# Minibinder mutations against a bacterial putative Se/S carrier protein

The target is a putative Se/S carrier protein-like domain-containing protein from bacteria.

Target sequence: MTEYGVILFHTTSSVMRAEKLLTKADHTVKLIPTPRQFSSDCGIALRFDWSQYEQVKLVLDEARIETDAIHFLDTKRV

Starting binder sequence: SNFFDFAGLDKETLRALMASVVKELAELVGEEDELAGKIPNGELTDDQIDRARRYVERIGRRRPSDEEVRQFVRMFYAARRALNQ

Modelled complex:
């Protein structure tokens, strides 16, 4: 059973940079509308495989991409 | 090539992306009502072009041409009009 997380960002440029960087690093990510249960300045977010949380977070931290939040995505509410 | 090609996005995701871009561009260009009246034919001031260019560069990976910036702004107006309906 695949579990997902979602990364929330402050700006569209940050989302696009993160998507490109993580894809280049061979992580499977998907641009999605920000799930309605979360409050965010940006209406676009990045979904990722929750099992890859540590690797994804390390990539973002090393690239100094600021995130608003990282959440476990409850599929029953989306 | 199409600088604005967001290949692989479904319609709902593309709509959300465009809404975020419209909001951010409107804040950067600064004169939303006057801009809406003047932009459909690509008549931007040099200052407005510079602000839009900086934004487009942050989204893309290369410096856009003047034509690409104007095309992006036209997409912004089209999206803004669609969101207001």
């Amino acid at each position: 059973m695949t579990e997902y997380g979602v990364i929330l960002f402050h700006t569209t440029s940050s989302v696009m940079r993160a998507e490109k960087l993580l894809t280049k690093a061979d992580h499977t990510v998907k641009l999605i509308p920000t799930p309605r249960q979360f409050s965010s300045d940006c209406g676009i977010a990045l979904r990722f495989d929750w099992s890859q949380y540590e690797q994804v977070k390390l990539v973002l931290d090393e690239a100094r991409i600021e995130t608003d939040a990282i959440h476990f995505l409850d599929t029953k509410r989306v | 090539s199409n600088f604005f090609d967001f290949a692989g996005l479904d319609k709902e995701t593309l709509r959300a992306l465009m809404a975020s871009v419209v909001k951010e561009l409107a804040e950067l260009v600064g004169e939303e009502d006057e801009l809406a009246g003047k932009i459909p034919n690509g008549e931007l001031t040099d200052d407005q072009i510079d602000r839009a260019r900086r934004y487009v560069e942050r989204i893309g990976r290369r410096r856009p041409s003047d034509e690409e910036v104007r095309q992006f702004v036209r997409m912004f107006y089209a999206a803004r009009r669609a969101l207001n309906q």

All structures are computer models, and every effect on binding is predicted from them rather than measured.

## Trial 1: A16→Y

Binder A16, in helix 1, rests against target P33. Predicted binding is reduced, and the starting design remains the parent. The model cannot place the variant reliably, possibly because a tyrosine ring needs more room than this spot offers.

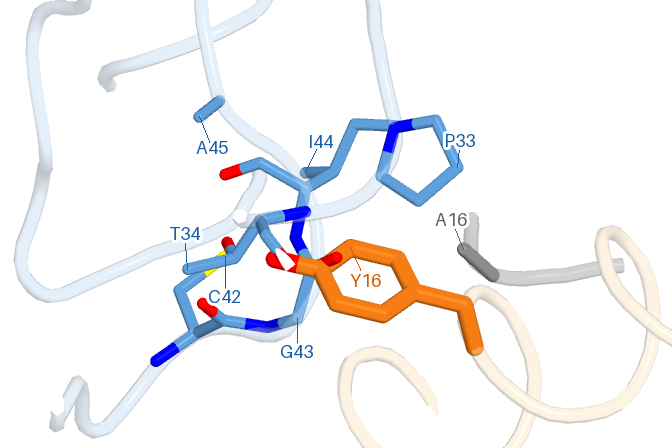
A16→Y overlaid on the parent's pose near target P33, G43 and I44, with the old side chain gray, the new one orange and the target blue. These views use one predicted model apiece and draw its polar contacts as dashes; a bond that most other predictions lack is treated as absent in the text.

## Trial 2: F72→Y

Binder F72, in helix 3, has no consistent contact with the target. The mutation brings a large predicted gain and is carried forward. Y72 lies against target T12 and S13 and hydrogen-bonds to the S13 backbone. Binder F4 also gains contact with target M16, and binder M75 with target T12. The added hydroxyl probably gives the ring a polar anchor that phenylalanine cannot provide.

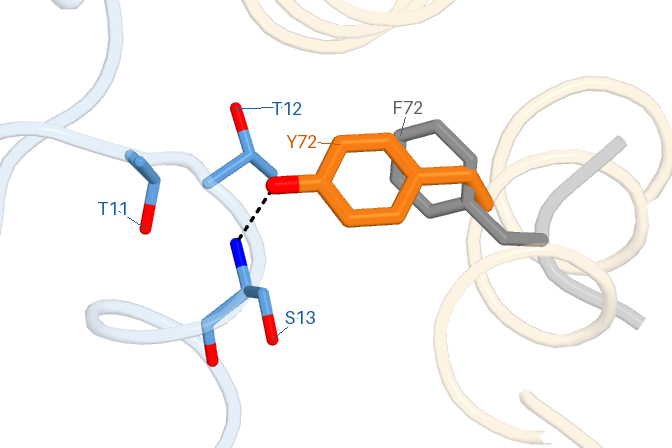
F72→Y near target T11, T12 and S13, with the old binder overlaid on the new pose.

## Trial 3: E43→I

Binder E43 sits in a loop, without steady target contact. Predicted affinity increases, so this variant becomes the parent. I43 does not engage the target either, although binder F4 now reaches target K20. Any benefit is presumably indirect, and the contacts do not show how it arises.

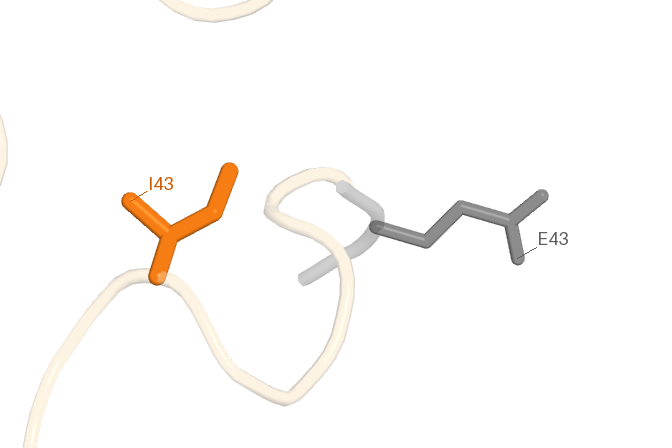
E43→I, with the old binder overlaid on the new pose and no target residue close enough to draw.

## Trial 4: F6→L + T13→A

Binder F6, in the N-terminal loop, touches target M16 and L31, while binder T13, in helix 1, spans target L31, I32 and P33. The pair is predicted to be very damaging and is dropped.

L6 only grazes target M16, and A13 keeps only target P33. Binder F4 leaves target K20, and hydrogen bonds from binder S20 to target T12 and binder K23 to the target D41 backbone disappear. Smaller side chains likely leave this nonpolar surface poorly covered, though neither mutation can be blamed alone.

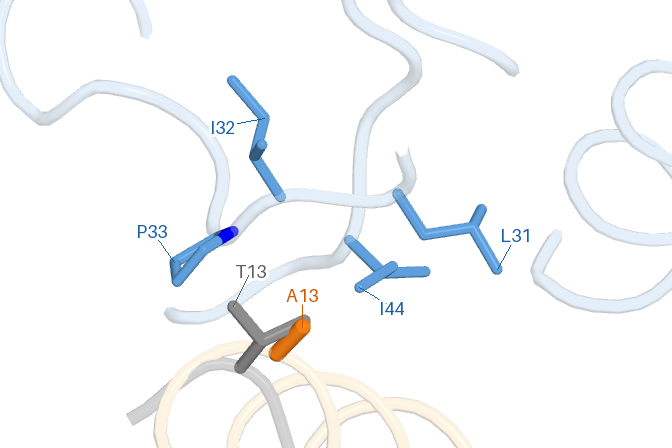
T13→A beside target L31, I32, P33 and I44.

## Trial 5: L9→I + Y72→S

Binder loop residue L9 contacts target L31, and binder Y72 sits on target T12 and S13, bonding to the S13 backbone. The variant is less likely to bind, by the model, and the parent stays.

I9 hardly reaches target L31, and S72 makes no lasting contact. Binder V21 picks up target T12, but binder F4 and F6 lose target K20 and L31, respectively. Serine's hydroxyl is probably on too short a side chain to replace tyrosine's, and isoleucine's earlier branching may also fit poorly.

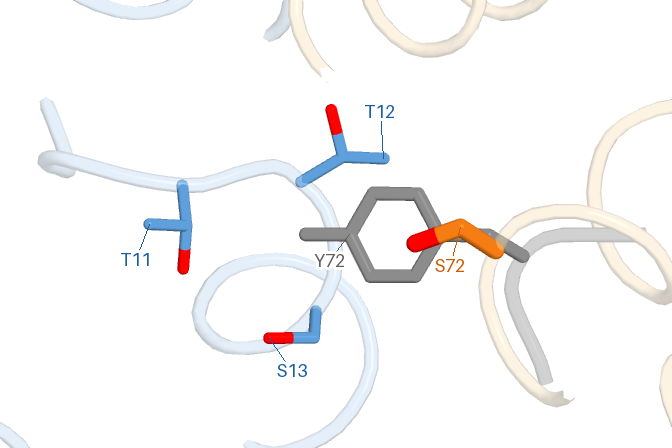
Y72→S beside target T11, T12 and S13.

## Trial 6: A16→L + Y72→F

Binder A16 meets target P33, and binder Y72 hydrogen-bonds to the target S13 backbone. Predicted affinity decreases sharply, and neither mutation is kept. No dependable binding arrangement emerges. Crowding at position 16 and loss of the hydroxyl at 72 would both agree with earlier trials, but their effects cannot be separated here.

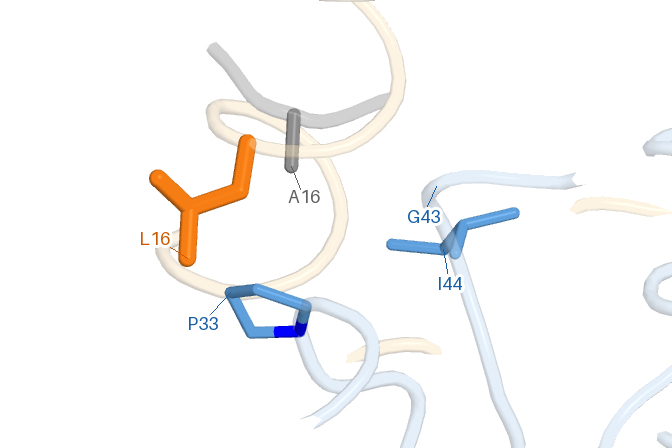
A16→L overlaid on the parent's pose near target P33, G43 and I44.

## Trial 7: G42→P

Binder G42 is a loop residue with no regular target contact. The result is a large predicted loss, leaving the parent in place. The model finds no convincing complex. Glycine can adopt backbone angles that proline cannot, so the mutation may distort the binder itself.

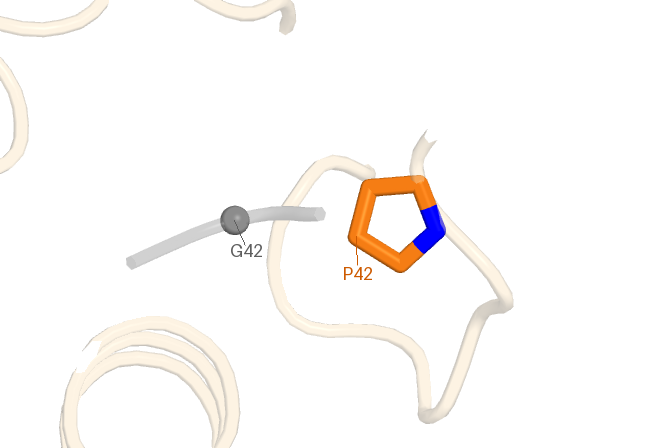
G42→P overlaid on the parent's pose, with no target residue close enough to draw.

## Trial 8: F4→Q + E24→N

Binder F4, in the N-terminal loop, lies on target M16 and K20. Binder E24, in helix 1, touches target T11 and T12 and hydrogen-bonds to both the side chain and backbone of T12. Predicted binding is greatly reduced, and the pair is discarded.

Neither new residue holds a contact. Binder F6 loses target L31, while binder M75 gains target S13. Glutamine gives up a nonpolar ring, and asparagine's neutral amide is a weaker hydrogen-bond acceptor than a carboxylate, so either could contribute.

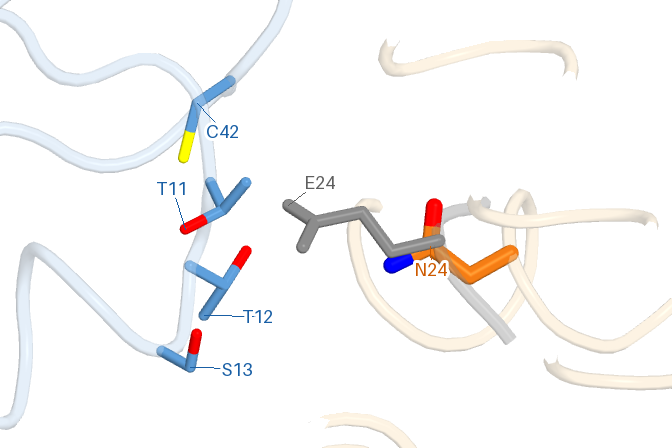
E24→N near target T11, T12, S13 and C42.

## Trial 9: E24→D + R63→Y

Binder E24 touches target T11 and T12 and hydrogen-bonds to the latter, whereas binder R63, in a loop, has no stable target contact. Together the mutations are predicted to be advantageous, and both enter the parent.

D24 keeps target T11 and the hydrogen bonds to T12, though it no longer packs against T12. Y63 makes no steady contact. Binder S20 gains target I44, and binder M75 loses target T12. Aspartate is about as long as asparagine, which suggests that the carboxylate matters more than reach here. The gain itself could come from either mutation.

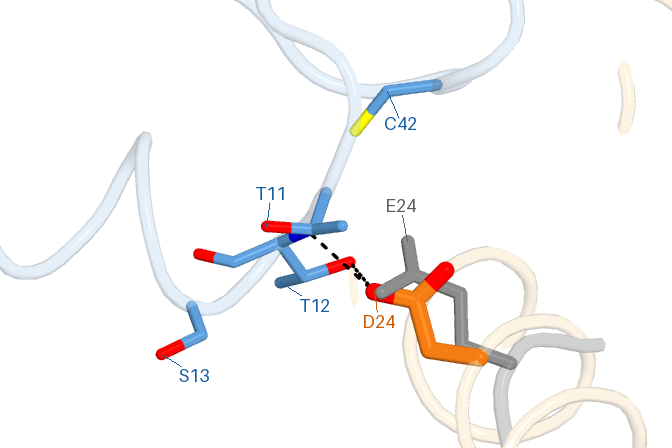
E24→D near target T11, T12, S13 and C42.

## Trial 10: K11→R + E32→S

Neither binder K11, in helix 1, nor binder E32, in a loop, consistently touches the target. Predicted affinity decreases, so the parent is retained. The new residues also stay out of contact, and binder D24 loses target T11. These changes offer no clear explanation.

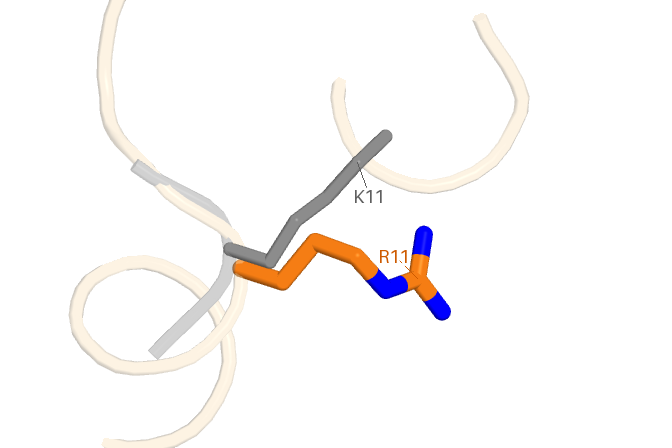
K11→R, with no target residue close enough to draw.

## Trial 11: L9→V

Binder L9 leans on target L31. By the model, the variant is far less likely to bind, and it is set aside. Its placement on the target is uncertain. Valine is shorter than leucine and, like isoleucine, branches next to the backbone, so leucine's shape may matter for reaching target L31.

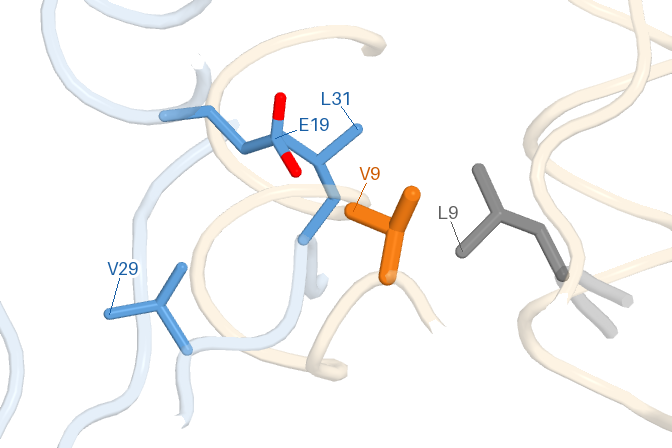
L9→V overlaid on the parent's pose near target E19, V29 and L31.

## Trial 12: T13→I + M75→Y

Binder T13 covers target L31, I32 and P33, and binder M75, in helix 3, touches target S13 and M16. A large predicted loss follows, and the parent stands.

I13 preserves threonine's contacts, but Y75 keeps only target M16. Binder F4 loses target M16 and K20, and binder F6 loses target L31. A rigid ring replacing flexible methionine may displace the N-terminal loop, although I13 could also be responsible.

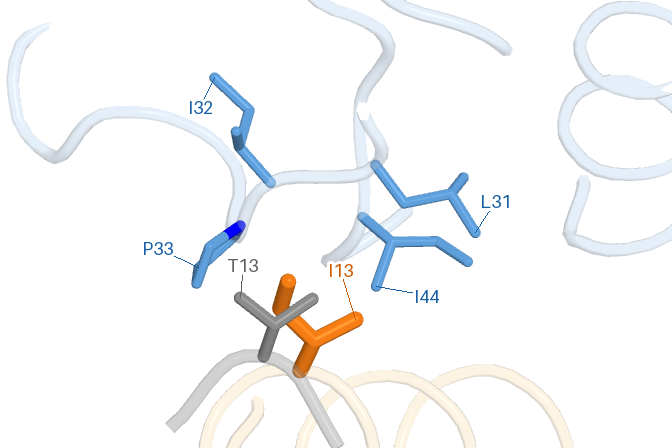
T13→I beside target L31, I32, P33 and I44.

## Trial 13: F3→Y + E12→D

Binder F3, in the N-terminal loop, just brushes target K20, and binder E12, in helix 1, lies against target P33. This combination is predicted to be strongly damaging and is not adopted. The modelled arrangement is unreliable. Aspartate may be too short to cover the proline and favors helices less than glutamate, but the role of Y3 is unresolved.

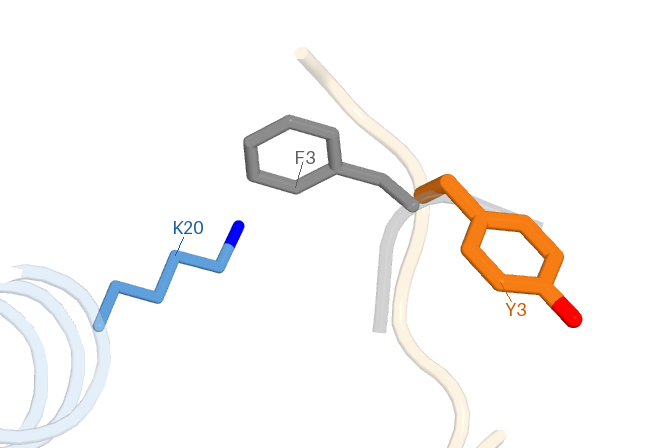
F3→Y near target K20.

## Trial 14: D24→I + Y72→A

Binder D24 hydrogen-bonds to target T12, and binder Y72 to the neighboring S13 backbone. Predicted binding is much reduced, so the parent keeps both residues. The model settles on no clear complex. Neither new side chain can form hydrogen bonds, which plausibly leaves this polar patch without partners.

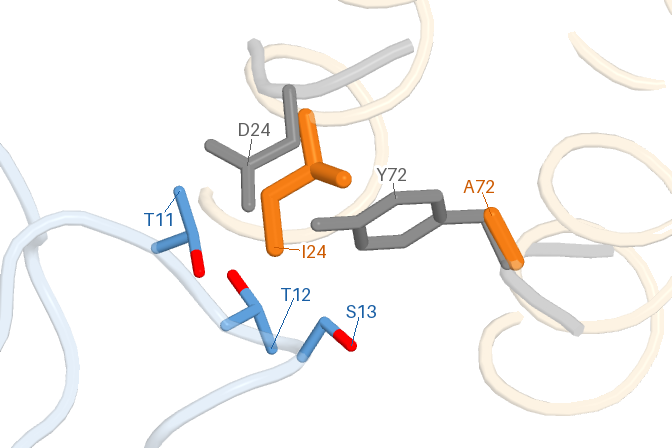
D24→I + Y72→A overlaid on the parent's pose near target T11, T12 and S13.

## Trial 15: F6→L + E12→F

Binder F6 contacts target M16 and L31, and binder E12 contacts target P33. Predicted affinity decreases steeply, and the variant is left behind.

The binder shifts on the target: L6 only skims target M16, F12 scarcely meets target P33, and binder F4 loses target K20. Leucine again fails to reproduce phenylalanine's contacts, hinting that the broad ring is useful, though F6→L is never tested alone.

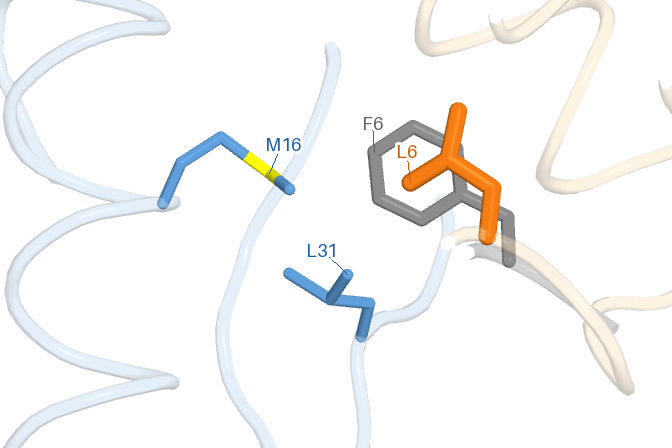
F6→L near target M16 and L31.

## Trial 16: F76→A

Binder F76, in helix 3, makes no persistent target contact. The mutation yields a large predicted loss and is not retained. A76 makes none either, yet binder F6 loses target L31. The ring may support the binder's own packing and thereby position the N-terminal loop.

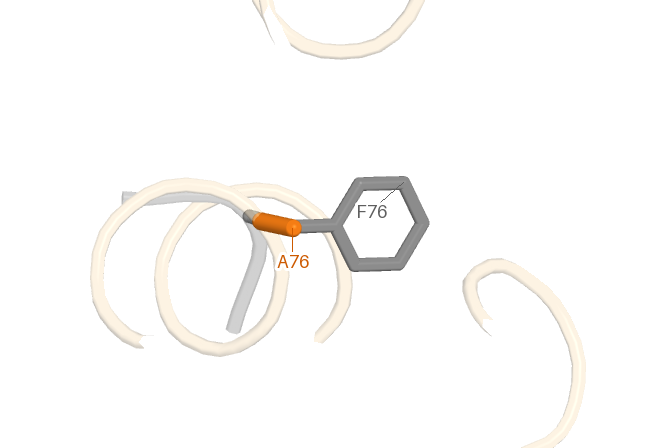
F76→A, with no target residue close enough to draw.

## The resulting design

The best design comes from trial 9 and carries E24→D + E43→I + R63→Y + F72→Y. Its predicted binding is greatly improved over the start, and its interface is modelled with confidence.

Final binder sequence: SNFFDFAGLDKETLRALMASVVKDLAELVGEEDELAGKIPNGILTDDQIDRARRYVERIGRRYPSDEEVRQYVRMFYAARRALNQ

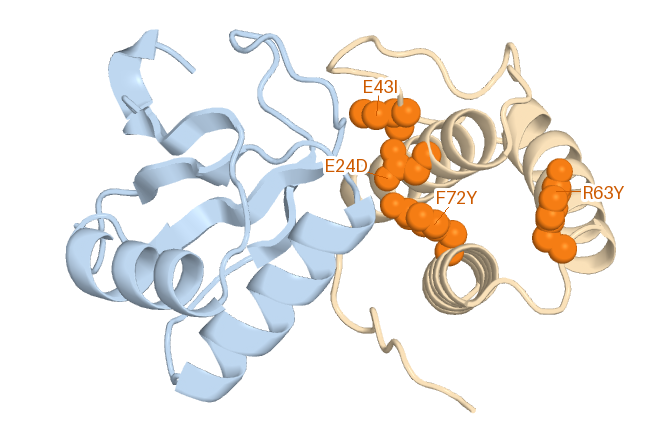
The whole final complex, with the target pale blue, the binder pale orange and side chains that differ from the start as orange spheres.

## What this target wants from a binder

The predictions favor hydrogen-bonding partners around target T12 and S13: a carboxylate at binder position 24, serine at 20, and tyrosine at 72, the best-supported single improvement. Binder K23 adds a bond to the target D41 backbone.

Elsewhere they favor well-fitted packing. Binder F4, F6 and flexible M75 gather on target M16, with F4 extending to target K20. Binder F6, L9 and T13 cover target L31, binder E12, T13 and small A16 meet target P33, and binder L17 and S20 touch target I44. Several of these preferences rest on paired mutations and remain tentative.

The predictions argue against bulk at binder position 16, valine at 9, and removing the hydrogen-bonding groups at 24 and 72. Positions without steady target contact also matter: isoleucine is favored over glutamate at 43, while proline at 42 and alanine at 76 are strongly disfavored.